Student: Which surface of the target does this minibinder cover?

Tutor: The target is a DUF2314 domain-containing protein from Alphaproteobacteria. The binder lies across a largely hydrophobic helical patch and reaches onto neighboring strands and polar loops. All the structures and binding changes we discuss are computed, not measured.

Student: Here is the target sequence: MNAAIAEAQEGFPRFKAAVAGQGGGPAIEVALVKYGFAAKTKGAEVEHVFLGDVHAKDGVLWGVVNADPVYTDEVSEGDAVMIEDARVSDWLYVIDGRGIGGFTFKLMWKTFSPLEKAAYRAQPPFLWLAHQLFD

And here is the 64-residue starting binder: NEAAERLLRNIIAAGERAREEEGGPLRAFGREVKRIEQEDPELFDKAPLPDEMRAFLRAAIKLV

Structure prediction before any mutation:
């Protein structure tokens, strides 16, 4: 898990460039950031929350909390978040049904049972990563 | 774990139904997750999913 997060963080500039600099390229269908918040009810644990509506404003990346977290009290669904690179644990953007990123999802795929793989292969986010996973 | 297997089988069935539906696979998936949360919320909450998968499924509702 830590190696996949480190890979995501090293590659995050690619995600930022795609979101900010999509002038003449194909439209990004989906852009998601997996972002860590302190899980105070769990001590020093981190709760990972997905941010959608990702956009750049004045050189700063913003996202919106897509669903109420379970443990953290730092944010709620609908809150706007200024994205700090150090808190990013994964990212994914999709062009023409093909995902770029998703490093922790690719790792998670390797741990799935045959039933879990059968369930998720036709669903996001794994469907978007098919060109990398389903060989 | 019966709850996890039921949820996974529902997801499989939803994916097969949604392949040719309006809005593509993301919208179809989000509708199905929303339907499960509304009609059988205990299944969604009780299935022993990795926390990150549960979080993604909840977020998928907003992607529709």
């Amino acid at each position: 898990m830590n190696a996949a997060i480190a890979e995501a963080q090293e590659g995050f500039p690619r995600f930022k460039a795609a979101v900010a600099g999509q002038g003449g390229g194909p439209a990004i269908e989906v852009a998601l950031v997996k972002y860590g918040f302190a899980a105070k009810t769990k001590g020093a644990e981190v709760e990972h929350v997905f941010l959608g509506d990702v956009h750049a404003k004045d050189g700063v990346l913003w996202g919106v909390v897509n669903a109420d977290p379970v443990y953290t009290d730092e944010v709620s669904e609908g809150d706007a978040v200024m994205i700090e690179d150090a808190r990013v644990s994964d990212w994914l953007y999709v062009i023409d049904g093909r995902g770029i990123g998703g490093f922790t999802f690719k790792l998670m795929w390797k741990t799935f049972s045959p039933l879990e793989k059968a369930a998720y292969r036709a669903q996001p986010p794994f469907l978007w990563l098919a060109h990398q996973l389903f060989d | 774990n019966e709850a996890a297997e039921r949820l996974l089988r529902n997801i499989i069935a939803a994916g097969e139904r949604a392949r040719e539906e309006e809005g593509g696979p993301l919208r179809a998936f989000g509708r199905e997750v929303k339907r499960i949360e509304q009609e059988d919320p205990e299944l969604f909450d009780k299935a022993p999913l990795p926390d990150e998968m549960r979080a993604f499924l909840r977020a998928a509702i907003k992607l529709v």

How do they fit together?

Tutor: Binder helix 1 runs along the target from Leu115 to Gln123, and helix 2 sits around target Pro124. Helix 4 spans the target's Phe50, Phe105 and Phe126 and extends to its loop residues Asn66 and Glu77.

Student: Which direction does the predicted affinity move with E52R?

Tutor: Downward, so the starting design remains the current lead. Binder Glu52, in helix 4, only grazes the target, including Lys34, Phe50 and Met108. With arginine, no reliable bound arrangement emerges. A positive charge near Lys34 may be unwelcome.

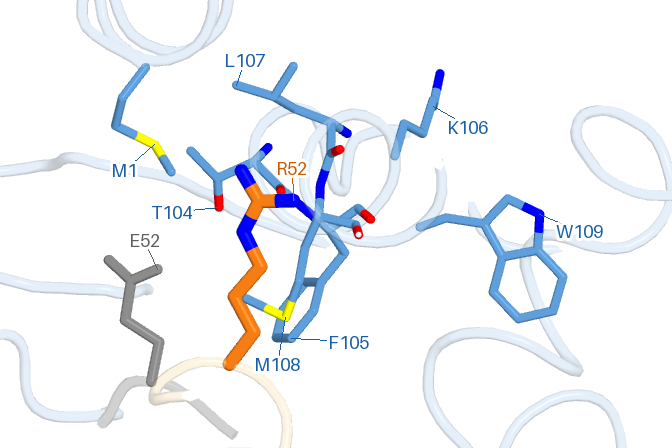
E52R is shown near target Met1, Phe105 and Met108, with the old side chain gray, the new one orange and target residues blue. Here and below, any dashes link polar atoms that lie close in one sampled model; the text goes by what most predictions agree on, which may be fewer bonds.

Student: Sort E37R into a bin: stronger binder, weaker binder, or no change.

Tutor: A much stronger binder, by prediction, and it becomes the current lead. Neither side chain at this helix 2 position keeps contact with the target, but the binder shifts. Its Arg9 gains target Leu115, Leu26 gains target Glu29, and Pro25 trades target Leu127 for Pro124, while its Leu8 and Ile11 leave target Tyr120. The contacts don't explain how the mutation brings this about.

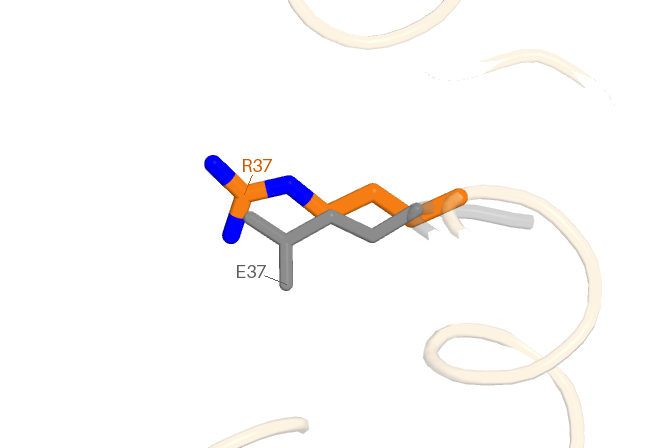
E37R is shown with no target residue close enough to draw.

Student: Is binding preserved in the variant with L8V, I12V, D51P and M53Q?

Tutor: No, it's predicted to fall sharply, and the binder has no convincing placement. In the current lead, Leu8 and Ile12 of helix 1 cover the target helix around Ala119. In helix 4, Asp51 rests on target Phe50, and Met53 on target Ala119 and Tyr120. Valines may fall short, glutamine is more polar than methionine, and proline constrains the backbone, but I can't separate their effects.

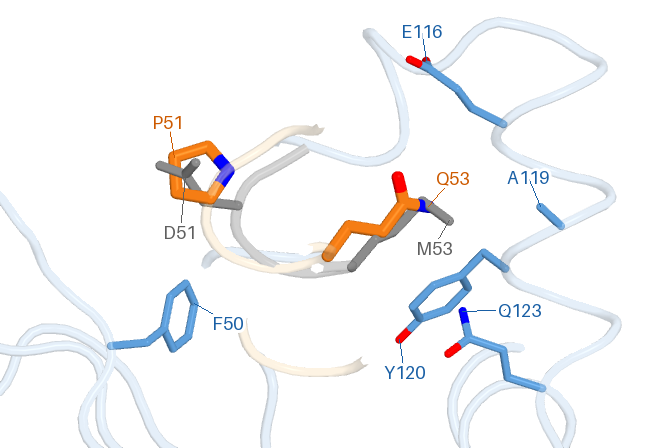
M53Q and D51P are shown with target Phe50, Ala119 and Tyr120.

Student: Which way does affinity go with A55G?

Tutor: Steeply downward in the prediction. Binder Ala55, in helix 4, touches target Phe50 and makes a backbone hydrogen bond to target Asn66. Glycine keeps that bond but loses Phe50, as does binder Asp51. The methyl group probably matters both for packing and for steadying the helix.

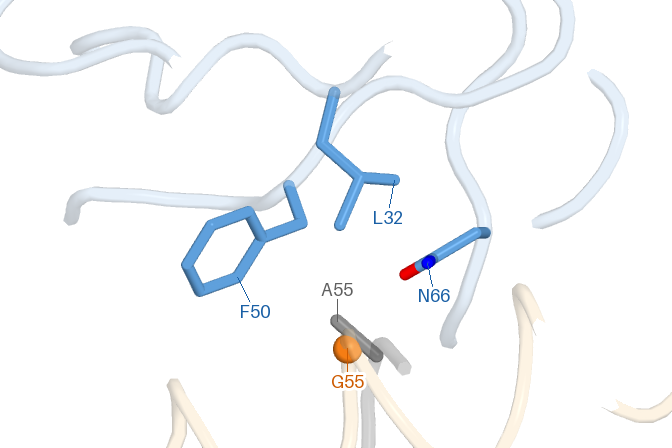
A55G is shown with target Leu32, Phe50 and Asn66.

Student: Stronger, weaker or unchanged with E5K, R9Q and R19K?

Tutor: Much weaker, as modelled, with no dependable complex. All three sit in binder helix 1. Glu5 and Arg9 lean on target Leu115, while Arg19 touches target Ala122 and hydrogen-bonds to the backbone of target Arg121. Lysine may not reproduce arginine's reach and bonding geometry, though any of these mutations could be responsible.

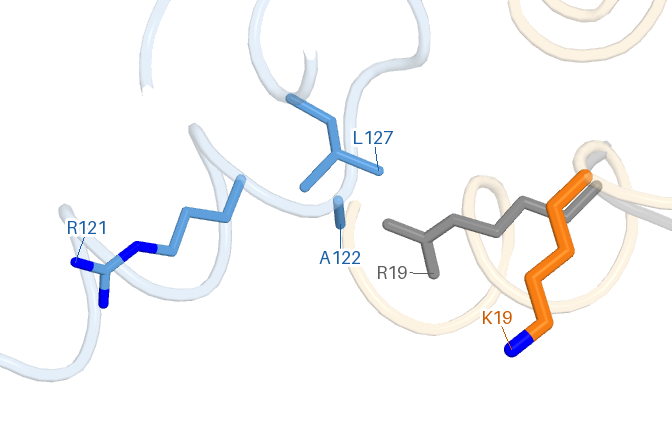
R19K is shown with target Arg121, Ala122 and Leu127.

Student: Does the variant with N10Q, P25E and G30A preserve binding?

Tutor: Predicted binding is preserved and greatly improved, so all three join E37R in the current lead. In helix 2, Glu25 touches target Pro124 as the proline does, while positions 10 and 30 make no lasting contact before or after. Binder Pro50 gains target Tyr120, and binder Glu52 exchanges target Met108 for Tyr120 and Phe126. Replacing proline and glycine may stabilize helix 2, but no single mutation can take the credit.

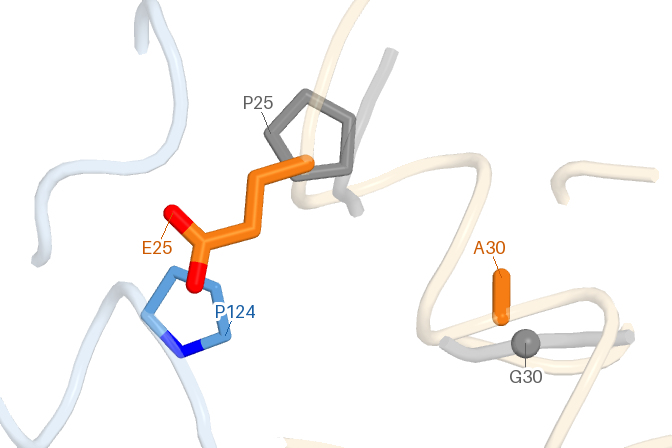
P25E and G30A are shown with target Pro124.

Student: Where does affinity move with R9F, E25W, E52I and R54N?

Tutor: Far downward, by computation, and the binder's position becomes uncertain. In the current lead, Glu52 forms a salt bridge with target Lys34 amid the target's Phe50, Phe105, Tyr120 and Phe126. Isoleucine cannot pair with that charge. Bulky rings also replace binder Arg9 and Glu25, against target Leu115 and Pro124, and binder Arg54 has only glancing contacts to lose. The salt bridge is one plausible cause among several.

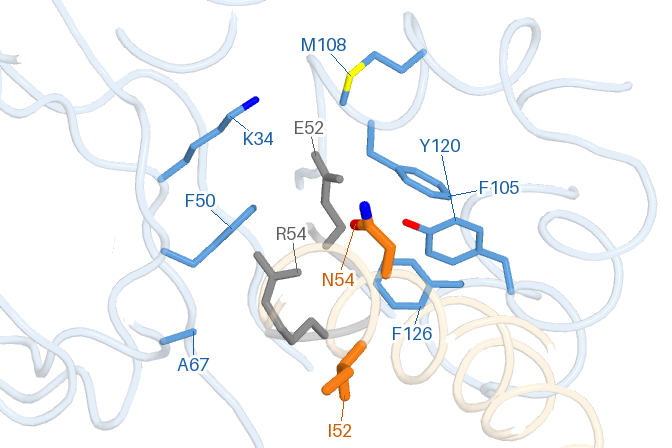
E52I and R54N are shown with target Lys34, Phe50, Ala67 and Tyr120.

Student: Which bin fits F29N: stronger, weaker or no change?

Tutor: Weaker, by a large predicted margin. Binder Phe29, in helix 2, lies against target Gln123 and Pro124, and asparagine still reaches both. However, binder Glu25 loses Pro124, and binder Glu52 swaps target Phe126 for Met108. A small polar amide probably covers the proline ring less well than a phenyl group does.

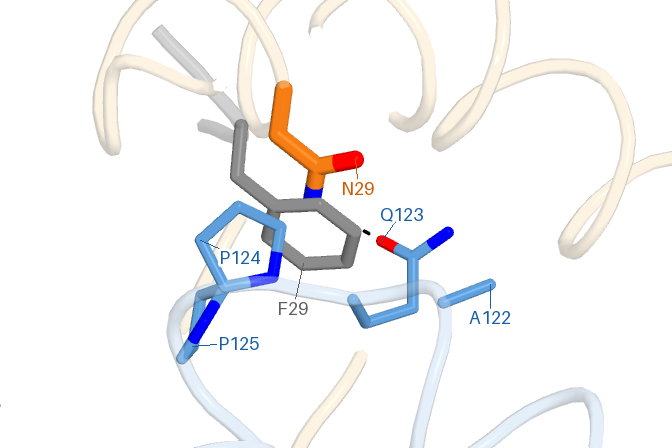
F29N is shown with target Ala122, Gln123, Pro124 and Pro125.

Student: Is binding retained with L63Q?

Tutor: No, it's expected to drop heavily, with no trustworthy bound structure. Binder Leu63, near the end of helix 4, rests against Glu29 on a target strand. Even a glutamate offers a hydrocarbon stem, which leucine may suit better than glutamine does.

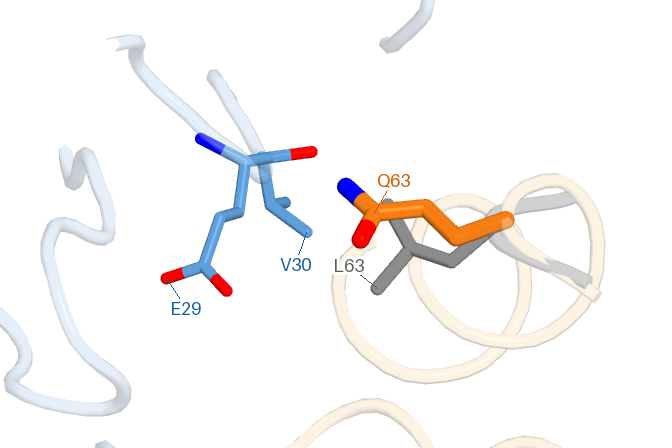
L63Q is shown with target Glu29 and Val30.

Student: In which direction do E25A, L26K and F56R take affinity?

Tutor: A long way down, as predicted. Binder Phe56, in helix 4, nestles among target Val30, Gln123, Pro125 and Phe126, and arginine keeps only Phe126. Binder Leu26 meets target Glu29, Gly97 and Pro125, whereas Lys26 and Ala25 merely brush the target. The binder shifts, and its Ile11, Pro50 and Asp51 also lose contacts. Charges in these largely nonpolar sites seem costly, although the mutations come as a group.

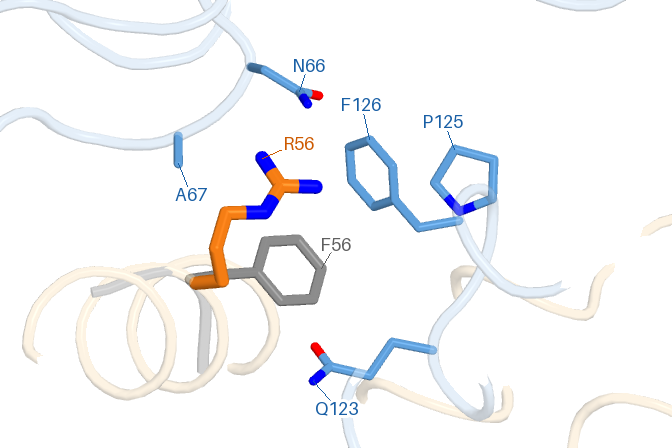
F56R is shown with target Asn66, Gln123, Pro125 and Phe126.

Student: How would you sort F29Y, R54K, L57A and R58L together: stronger, weaker or the same?

Tutor: Far weaker in the computation. Binder Arg58, in helix 4, lies along target Asn66 and Ala67, hydrogen-bonds to the Asn66 backbone and pairs with target Glu77. Leucine keeps only the packing against Asn66. Binder Tyr29 holds target Pro124 but not Gln123, and positions 54 and 57 have little contact either way. The binder moves, and its Glu5 and Leu8 leave target Leu115. The lost polar bonds may contribute, but their share is unknown.

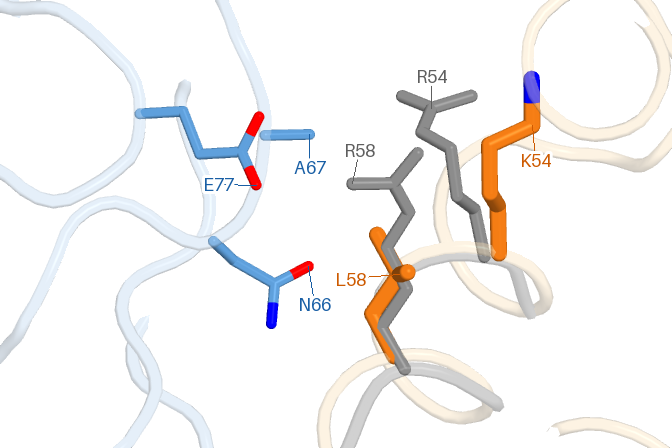
R58L and R54K are shown with target Asn66, Ala67 and Glu77.

Student: Is binding preserved with F29I?

Tutor: No, modelled binding is greatly reduced, and the binder finds no clear seat. Isoleucine is hydrophobic, so that property alone seems insufficient against target Gln123 and Pro124. Taken with the asparagine result, this suggests that the size and flat face of binder Phe29 matter.

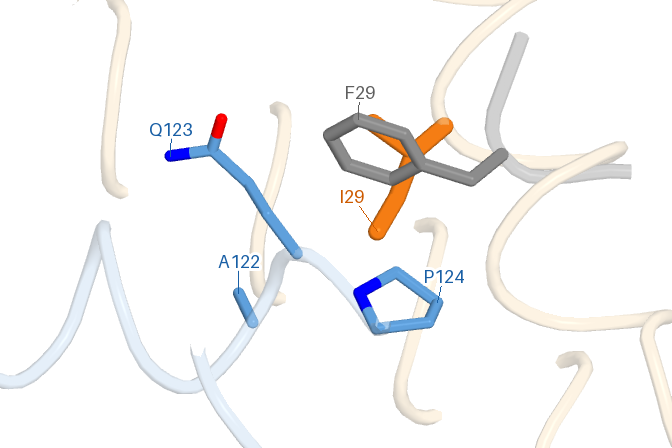
F29I is shown with target Ala122, Gln123 and Pro124.

Student: Which way does affinity move with R9Y, L26K, M53W and R58Q?

Tutor: Sharply downward, by prediction, leaving no reliable new contacts to inspect. Binder Met53 fits against target Ala119 and Tyr120, with a backbone hydrogen bond to the latter, and tryptophan may crowd that spot. Binder Gln58 cannot form the salt bridge to target Glu77, Lys26 puts a charge near target Pro125, and Tyr9 alters the cover over target Leu115. Any of these could contribute.

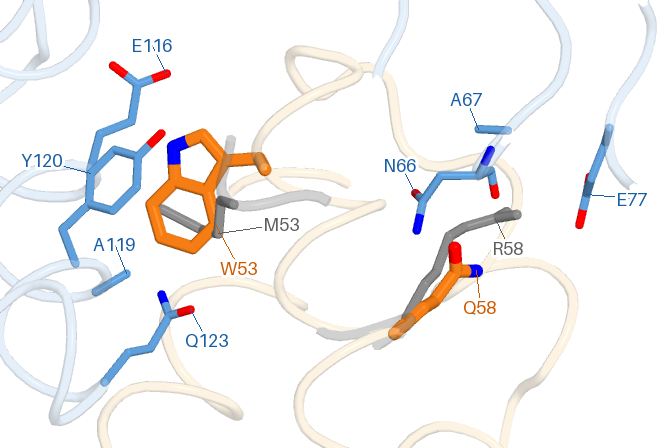
M53W and R58Q are shown with target Asn66, Glu77, Ala119 and Tyr120.

Student: Sort the variant with N1S, E22H, L26V and D45N: stronger binder, weaker binder, or no change.

Tutor: A stronger binder, as computed, and all four enter the current lead. Binder Val26 keeps leucine's contacts with target Glu29 and Gly97 but touches Pro124 instead of Pro125, and binder Ala59 gains target Val30. Positions 1 and 22, in loops, and 45, in helix 3, have no persistent target contact either way. The smaller hydrophobe may allow a closer fit, though its effect isn't isolated.

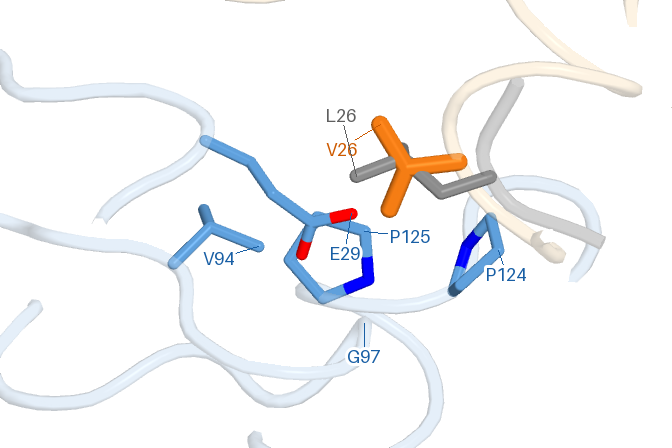
L26V is shown with target Glu29, Gly97, Pro124 and Pro125.

Student: Does K62G preserve binding?

Tutor: No, the predicted loss is large, and the bound arrangement becomes doubtful. Binder Lys62, in helix 4, forms a salt bridge with target Asp53 in the current lead. Glycine removes that charge and may loosen the helix too.

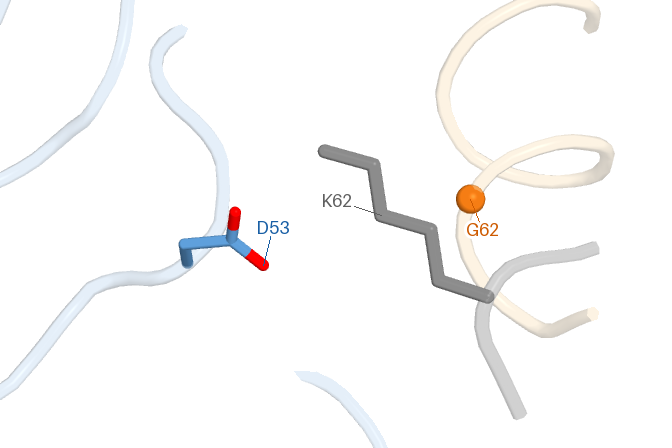
K62G is shown with target Asp53.

Student: Which direction does affinity take with F56G?

Tutor: Strongly downward in the model. The packing of binder Phe56 against target Val30, Gln123, Pro125 and Phe126 disappears, and glycine only skims target Leu127 and Trp128. Binder Val26 loses target Glu29 and Gly97, and binder Ile11 loses target Ala119. New packing by binder Glu52 and Lys62 doesn't compensate. The ring probably acts as an anchor that helps position the other helices.

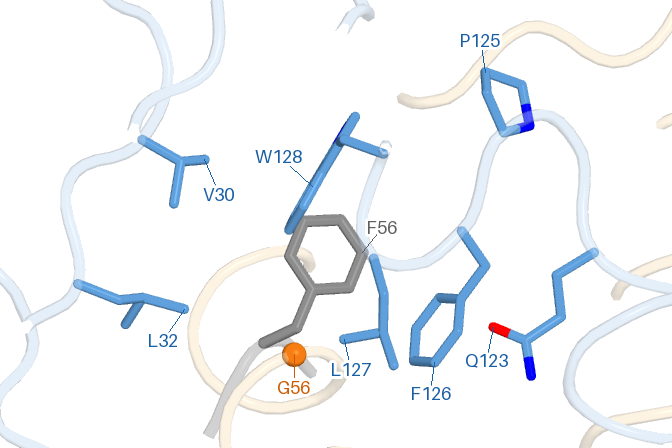
F56G is shown with target Val30, Gln123, Pro125, Phe126, Leu127 and Trp128.

Student: Which design is best overall?

Tutor: The one carrying N1S, N10Q, E22H, P25E, L26V, G30A, E37R and D45N. It is predicted to bind far better than the start, with a confidently modelled interface. Its sequence is: SEAAERLLRQIIAAGERAREEHGGEVRAFAREVKRIRQEDPELFNKAPLPDEMRAFLRAAIKLV

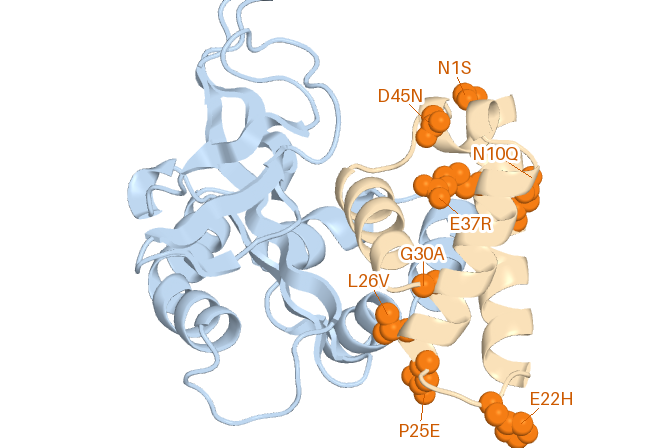
The final complex is shown with the target pale blue, the binder pale orange and the side chains that differ from the start as orange spheres.

Student: So what does this target want from a binder?

Tutor: The predictions favor phenylalanines at binder positions 29 and 56, around the target's Gln123 to Phe126 stretch. They also favor a small alanine at 55 against target Phe50, leucine at 63 against target Glu29, glutamate at 52 near target Lys34, and lysine at 62 near target Asp53. Single mutations support each of these.

Less directly, grouped mutations favor binder Arg58 facing target Glu77, a compact hydrophobe at 26, and binder Leu8, Ile12 and Met53 around target Ala119. Positions away from the interface deserve attention too: arginine at 37 helps on its own, and helix-friendly residues at 25 and 30 may help.

The predictions argue against glycine at the contact positions of helix 4, polar or charged replacements for the hydrophobic anchors, and removing or reversing the paired charges.